# Editing a nanobody against a Tannerella DUF4252 protein

The chemical problem at this site is a mixed surface: strands rich in isoleucine and valine lie beside several aspartates, so a binder has to cover nonpolar side chains without stranding charges away from water. The target is a DUF4252 domain-containing protein from Tannerella, and the binder is a nanobody. All structures and binding changes here are computed, and none has been confirmed by measurement.

Target sequence: MKTKYLLFILCIVYSGWASAQRHSLFDKYADQDDVTVINISKAMFKMMGGSFKKSSNAKIDKVDITGIVDKIDNLTILTSDKSGLKEKMYADFSAMIAKDRNYEELMRIKDGKSRVTFNIKKRGALINELIMLVNDENDFVIIQIAGSFTLKDVQNITSHVQ

Starting nanobody: QVQLVESGGGLVQPGGSLRLSCVASGFTKISDFFGGYGWFRQAPGKEREGLSRIFSLIVEFTSYSDSVKGRFTISRDNAKNTVYLQMNSLKPEDTAVYYCARLSRASIVDNRPLYWGQGTQVTVSS

A model of the two together, with the target as the first chain:
Amino acid sequence: MKTKYLLFILCIVYSGWASAQRHSLFDKYADQDDVTVINISKAMFKMMGGSFKKSSNAKIDKVDITGIVDKIDNLTILTSDKSGLKEKMYADFSAMIAKDRNYEELMRIKDGKSRVTFNIKKRGALINELIMLVNDENDFVIIQIAGSFTLKDVQNITSHVQ
Amino acid sequence: QVQLVESGGGLVQPGGSLRLSCVASGFTKISDFFGGYGWFRQAPGKEREGLSRIFSLIVEFTSYSDSVKGRFTISRDNAKNTVYLQMNSLKPEDTAVYYCARLSRASIVDNRPLYWGQGTQVTVSS
Repeated sequence: MKTKYLLFILCIVYSGWASAQRHSLFDKYADQDDVTVINISKAMFKMMGGSFKKSSNAKIDKVDITGIVDKIDNLTILTSDKSGLKEKMYADFSAMIAKDRNYEELMRIKDGKSRVTFNIKKRGALINELIMLVNDENDFVIIQIAGSFTLKDVQNITSHVQ
Repeated sequence: QVQLVESGGGLVQPGGSLRLSCVASGFTKISDFFGGYGWFRQAPGKEREGLSRIFSLIVEFTSYSDSVKGRFTISRDNAKNTVYLQMNSLKPEDTAVYYCARLSRASIVDNRPLYWGQGTQVTVSS
């Protein structure tokens, strides 16, 4: 009896897949009228692979982000410019990241009134999730990139913002 | 201060081409990195309509209205802080004042401008 309860507790903790899958905050905000949602699947990336136009920001370091497109499993973007809502989103997602020890803040950037944080979640030697919080005077953006990345891949992406 | 300045308008014959430019200034690097721009036009006595938009989040997204799809192309040169509209196969009904706009990042699926340029006149006439 007690041994089965301990095994269930360990399985629950080990099955952190639920927390890495999709947080309830994404679902909460994705259904709201004043939140714009973009979700791009791996299948869509493959279909768009040759027609992906490089971000003009990628040219600064001559980094071709098309080289990491095959490593992306899913991209989700939530954004709002509605007063009250955008601030609440920023607070809630910031708290979500701060509460989860599996997130590591890789970088924090302040540029005028703009704030960007880059957060990663590792699984073994690879990074399986990148979350970017972009807080600006006009809007809030959260970008979630799921996949299998190296630290170098993430550094190449983040170098465009600096 | 934030500014958007259009240029490249003028008189052109039907079937001709023009390239509009919009120089953006006063935005932060982070705002520009995760920013969006759109082209709009307003003919006399008509409402302003959205034509095209370009966003740069991680990858670049572009979209076009049905009235200009296949004829107009939006592009961006971040080194010059400039957005372009290449207009081909121009028709008399394309005659309008053309406006560049900075868009809300939340307007990836709609056209919600935050800042407007002054406009440039395009006239398509024989």

Numbering runs sequentially along each chain and follows no antibody scheme. Every edit is on the binder.

## Round 1: p.Ile58Leu

Ile58 in CDR2 rests against target Met132. As a result of p.Ile58Leu, predicted affinity is gained. Leu58 keeps Met132 and adds target Val63, Ile143 and Ile145, while binder Phe61 picks up target Ile38. Moving the branch farther from the backbone probably fits this hydrophobic patch better. The edit carries forward.

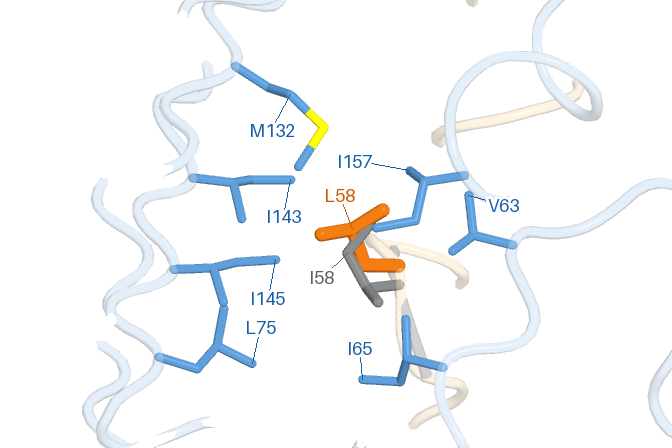
p.Ile58Leu, with the old side chain gray, the new one orange, and target residues including Met132, Ile143 and Ile145 blue. Each close-up shows one of several predicted models, with close polar atoms joined by dashes; the discussion ignores those that don't recur across predictions.

## Round 2: p.Arg105Leu

Arg105 in CDR3 forms salt bridges with target Asp136 and Asp139 and touches Val141. Placing leucine here is predicted to strongly disfavor binding. No reliable bound arrangement emerges, probably because leucine leaves both carboxylates without their positive partner.

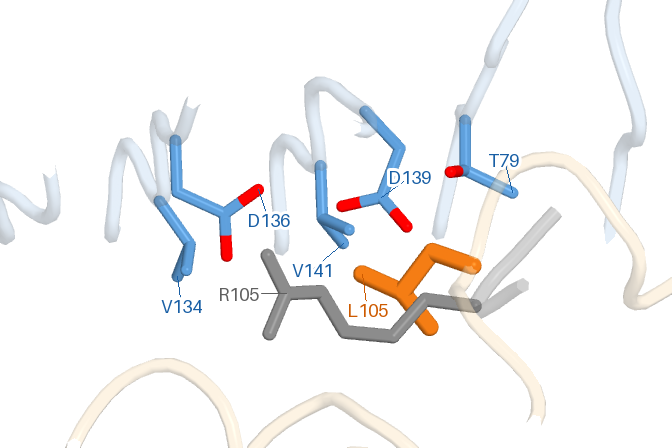
p.Arg105Leu laid onto the earlier pose, near target Asp136 and Asp139.

## Round 3: p.Ala106Ser

Ala106 in CDR3 sits against target Thr79, Ser80 and Asp81, with its backbone hydrogen-bonded to Thr36. For p.Ala106Ser, computed affinity is far lower than for the best design so far. The complex cannot be modelled with confidence. This snug spot may tolerate an added hydroxyl poorly.

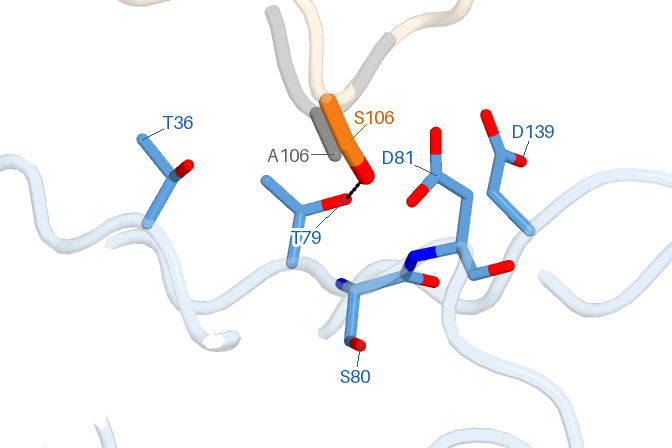
p.Ala106Ser beside target Thr36, Thr79, Ser80 and Asp81.

## Round 4: p.Leu114Tyr

Leu114 in CDR3 leans on target Asn138. The p.Leu114Tyr variant shows poorer predicted binding. Tyrosine hydrogen-bonds to target Asp81 and the Asn138 backbone, but the binder shifts, and its Phe61 loses target Ile38 and Ile40. Accommodating the ring seems to cost more than the new bonds return.

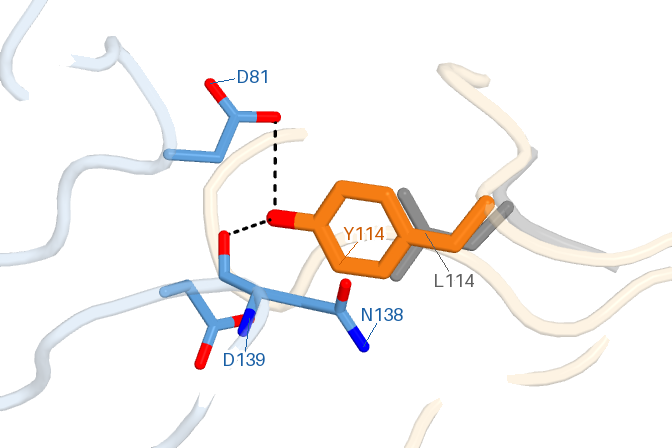
p.Leu114Tyr with target Asp81, Asn138 and Asp139.

## Round 5: p.Ser104Arg

Ser104 in CDR3 hydrogen-bonds to target Asp81. Next to the best design so far, p.Ser104Arg is expected to bind far worse. Its placement on the target is uncertain. Although the neighborhood is acidic, arginine may simply be too large to replace serine.

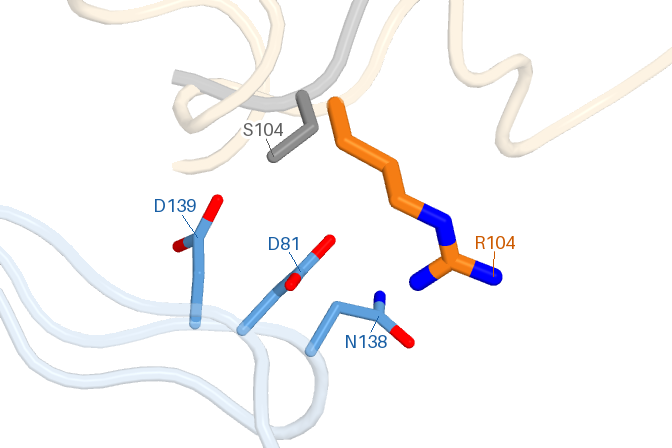
p.Ser104Arg near target Asp81, Asn138 and Asp139.

## Round 6: p.Ile108Arg

Ile108 in CDR3 contacts target Ile38. With p.Ile108Arg, the binder is predicted to rank far below the best design so far. No convincing complex results, plausibly because a charged group now faces a nonpolar strand residue.

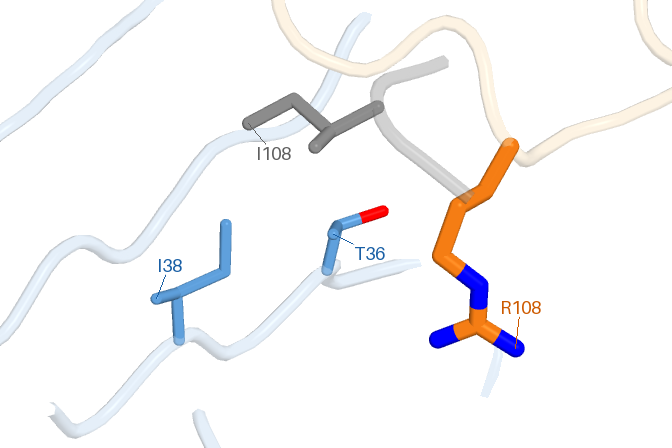
p.Ile108Arg overlaid on the earlier pose, with target Thr36 and Ile38.

## Round 7: p.Phe33Ser

Phe33 in CDR1 touches target Asp61, Val63, His160 and Val161. As a result of p.Phe33Ser, much of the predicted affinity is lost. The binder finds no dependable position, suggesting that serine is too small and polar to bridge strand and helix as the ring does.

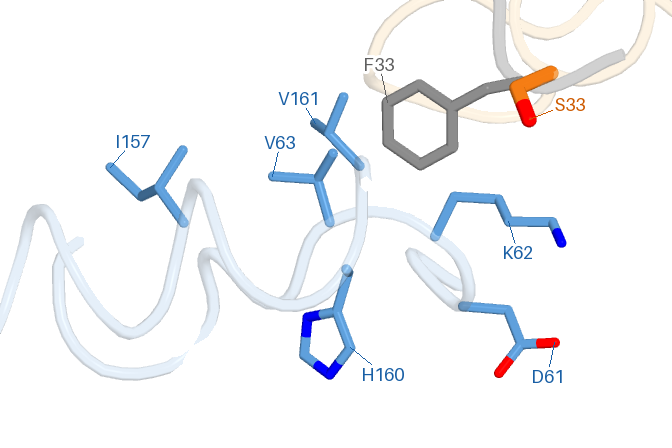
p.Phe33Ser among target Asp61, Val63, His160 and Val161.

## Round 8: p.Lys29Phe

Lys29 in CDR1 hydrogen-bonds through its backbone to target Asp111. Phenylalanine at this position strongly disfavors modelled binding. The ring meets target Lys62, Val161 and Gln162, but the binder moves, losing the Asp111 bond and another between its Thr28 and target Ser114. The new packing probably pulls CDR1 out of place.

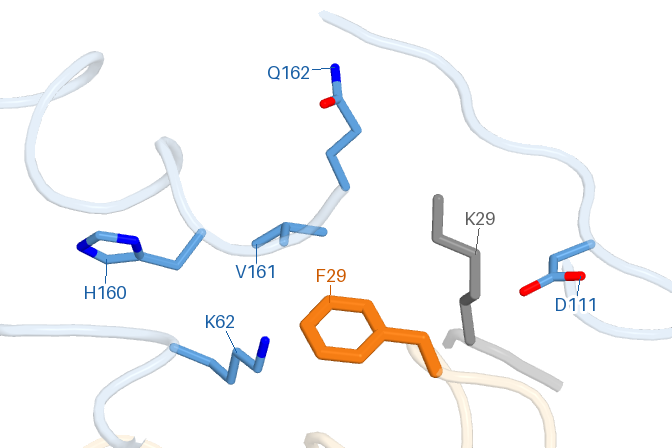
p.Lys29Phe with target Lys62, Asp111, Val161 and Gln162.

## Round 9: p.Arg105Pro

Besides its salt bridges, binder Arg105 makes a backbone hydrogen bond to target Asp139. Predicted affinity for p.Arg105Pro is far lower than for the best design so far. No trustworthy pose appears. Proline lacks both the charge and the backbone NH, so it probably forfeits both kinds of interaction.

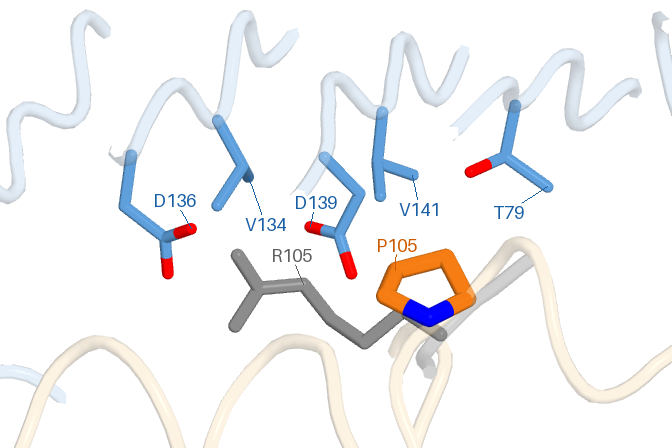
p.Arg105Pro laid onto the earlier pose, near target Asp136, Asp139 and Val141.

## Round 10: p.Leu57Gly

Leu57 in CDR2 lies against target Ile77. The p.Leu57Gly variant shows much poorer computed binding. Its bound geometry is unresolved. Glycine removes the hydrophobic side chain and may also loosen the loop.

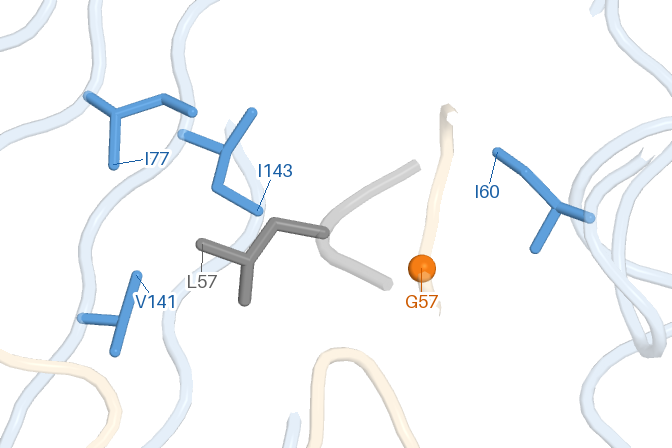
p.Leu57Gly near target Ile60, Ile77, Val141 and Ile143.

## Round 11: p.Phe33Tyr

This edit adds a hydroxyl to binder Phe33, which spans target Asp61, Val63, His160 and Val161. Next to the best design so far, p.Phe33Tyr is predicted to bind worse. Tyrosine keeps only His160 and Val161, the pose changes, and binder Phe34 trades target Ile143 for Met132. The milder penalty than with serine suggests that the ring helps but the hydroxyl fits poorly.

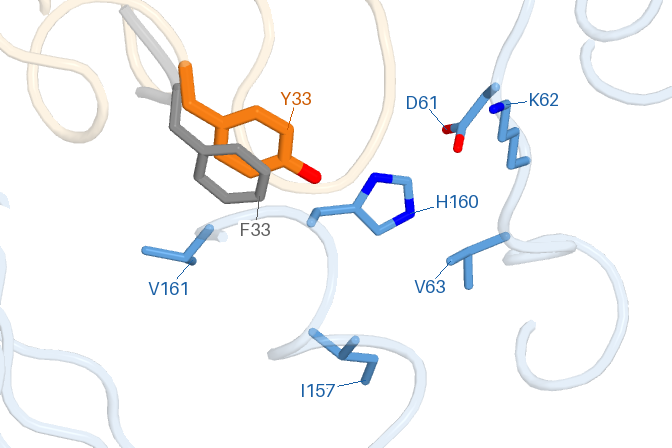
p.Phe33Tyr among target Asp61, Val63, His160 and Val161.

## Round 12: p.Val109Tyr

Val109 in CDR3 has no lasting contact with the target. With p.Val109Tyr, the binder is predicted to rank far above the best design so far. Tyr109 lies against target Thr36 and Ile60 and hydrogen-bonds to the Val37 backbone. The binder resettles, and its Phe33 and Asn78 lose target Val63 and Asp61, respectively. Tyrosine likely crosses a gap that valine cannot, adding enough packing and polar contact to outweigh those losses. The edit carries forward alongside p.Ile58Leu.

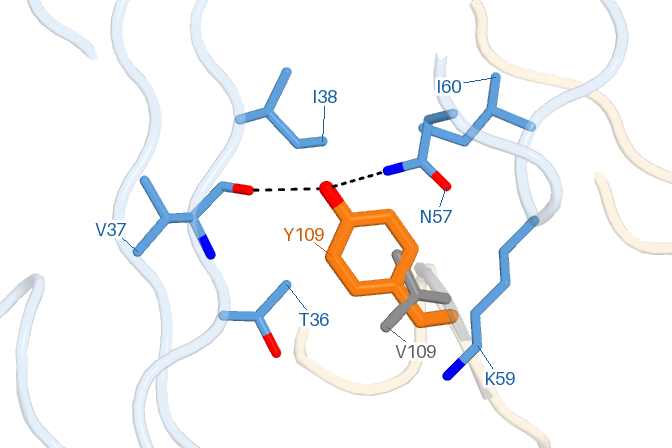
p.Val109Tyr with target Thr36, Val37 and Ile60.

## Round 13: p.Arg105Leu with Tyr109 present

Binder Arg105 still pairs with target Asp136 and Asp139. As a result of p.Arg105Leu, predicted affinity drops steeply. Leucine only grazes nearby target residues, including Asp139 and Val141, and binder Leu58 and Phe61 lose some packing. Tyr109 apparently cannot compensate for the missing salt bridges.

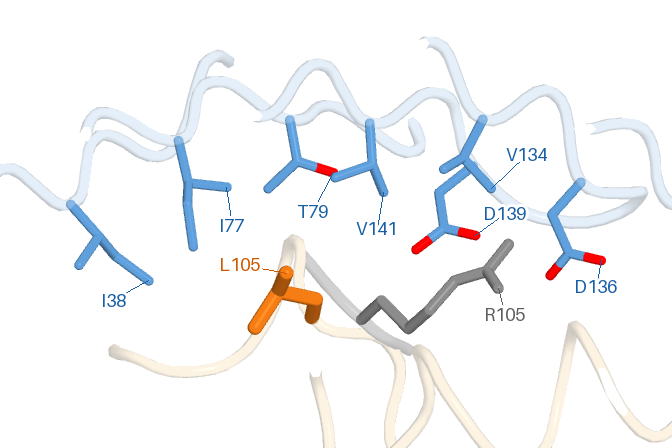
p.Arg105Leu near target Thr79, Asp136, Asp139 and Val141.

## Round 14: p.Ala106Ser with Tyr109 present

Binder Ala106 remains against target Thr79, Ser80 and Asp81. In this setting, p.Ala106Ser strongly disfavors predicted binding. Serine keeps those contacts and adds hydrogen bonds to Thr79 and the Ser80 and Asp81 backbones, while binder Ser104 and Leu114 lose packing against target Asp81 and Asn138. The contacts alone do not explain so large a drop. Crowding, or stripping water from the hydroxyl, may contribute.

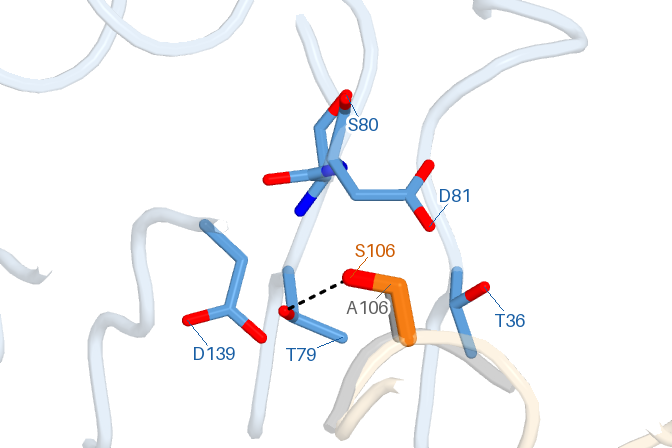
p.Ala106Ser with target Thr79, Ser80 and Asp81.

## Round 15: p.Ser56Asn

Ser56 in CDR2 makes no consistent target contact. Modelled affinity for p.Ser56Asn is lower than for the best design so far. Asparagine just brushes target Ile65, and as the binder shifts, its Leu58 and Val59 lose target Ile143 and Leu75. The larger residue probably disturbs its neighbors' packing.

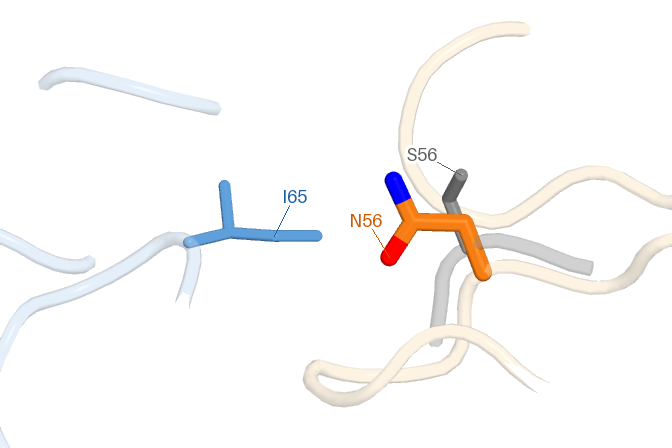
p.Ser56Asn beside target Ile65.

## Round 16: p.Leu114Gly

Binder Leu114 still rests on target Asn138. The p.Leu114Gly variant shows far poorer predicted binding. It yields no well-defined complex. Together with the tyrosine result, this suggests that a medium-sized side chain here supports the shape of CDR3.

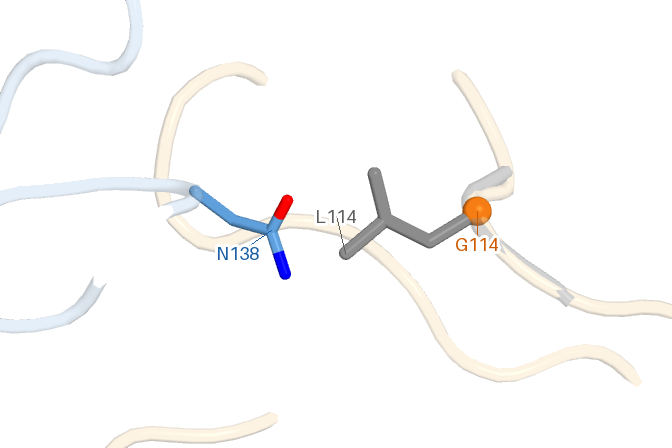
p.Leu114Gly overlaid on the earlier pose, beside target Asn138.

## Round 17: p.Lys29Val

Binder Lys29 retains its backbone bond to target Asp111, and now also touches target Gln162 and hydrogen-bonds to its backbone. Next to the best design so far, p.Lys29Val is expected to bind far worse. The binder moves, both bonds disappear, and valine only skims target Lys62 and Asp111. As with phenylalanine, a nonpolar residue seems unable to replace lysine's flexible reach and charged tip.

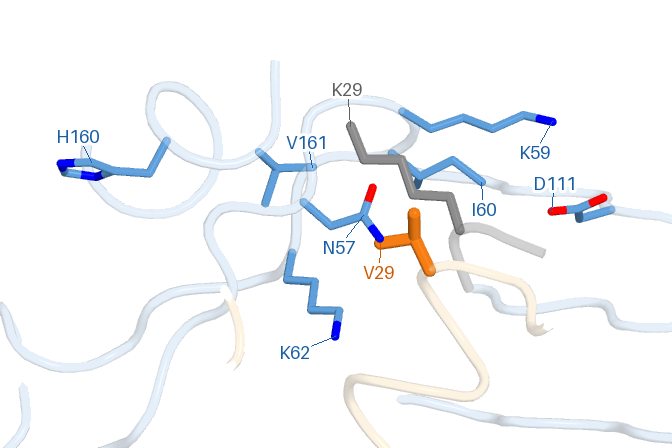
p.Lys29Val near target Lys62, Asp111 and Val161.

## What this target wants from a binder

The best design overall combines p.Ile58Leu and p.Val109Tyr, and is predicted to bind far better than the start, with a confidently modelled interface.

Final nanobody: QVQLVESGGGLVQPGGSLRLSCVASGFTKISDFFGGYGWFRQAPGKEREGLSRIFSLLVEFTSYSDSVKGRFTISRDNAKNTVYLQMNSLKPEDTAVYYCARLSRASIYDNRPLYWGQGTQVTVSS

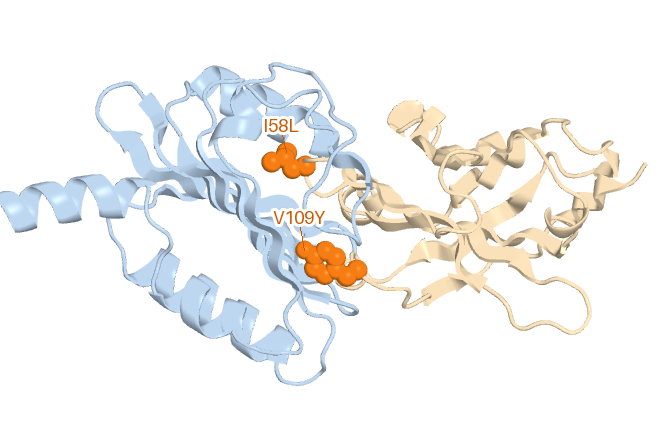
The final complex, with the target pale blue, the binder pale orange, and the p.Ile58Leu and p.Val109Tyr side chains as orange spheres.

The predictions favor nonpolar side chains over the target's hydrophobic face: binder Ile30, Phe33 and Phe34 in CDR1, Leu57, Leu58, Val59 and Phe61 in CDR2, and Ile108 in CDR3. Leucine is preferred to isoleucine at 58, and tyrosine at 109 extends the interface to a target strand's backbone. Binder Glu60 and Thr62 also pair backbone to backbone with a target strand, though no edit tests them.

At the acidic patches, the predictions favor binder Arg105 against target Asp136 and Asp139, and a small Ser104 beside target Asp81, which also pairs with binder Arg112. They likewise favor keeping the binder's Lys29, Ala106 and Leu114.

The changes they disfavor are removing the charge at 29 or 105, shrinking the hydrophobic residues at 33, 57 or 114, putting arginine at 104 or 108, adding a hydroxyl at 33 or 106, and enlarging 56 or 114. Extra hydrogen bonds alone do not ensure better predicted binding, so judge each against what the rest of the interface gives up.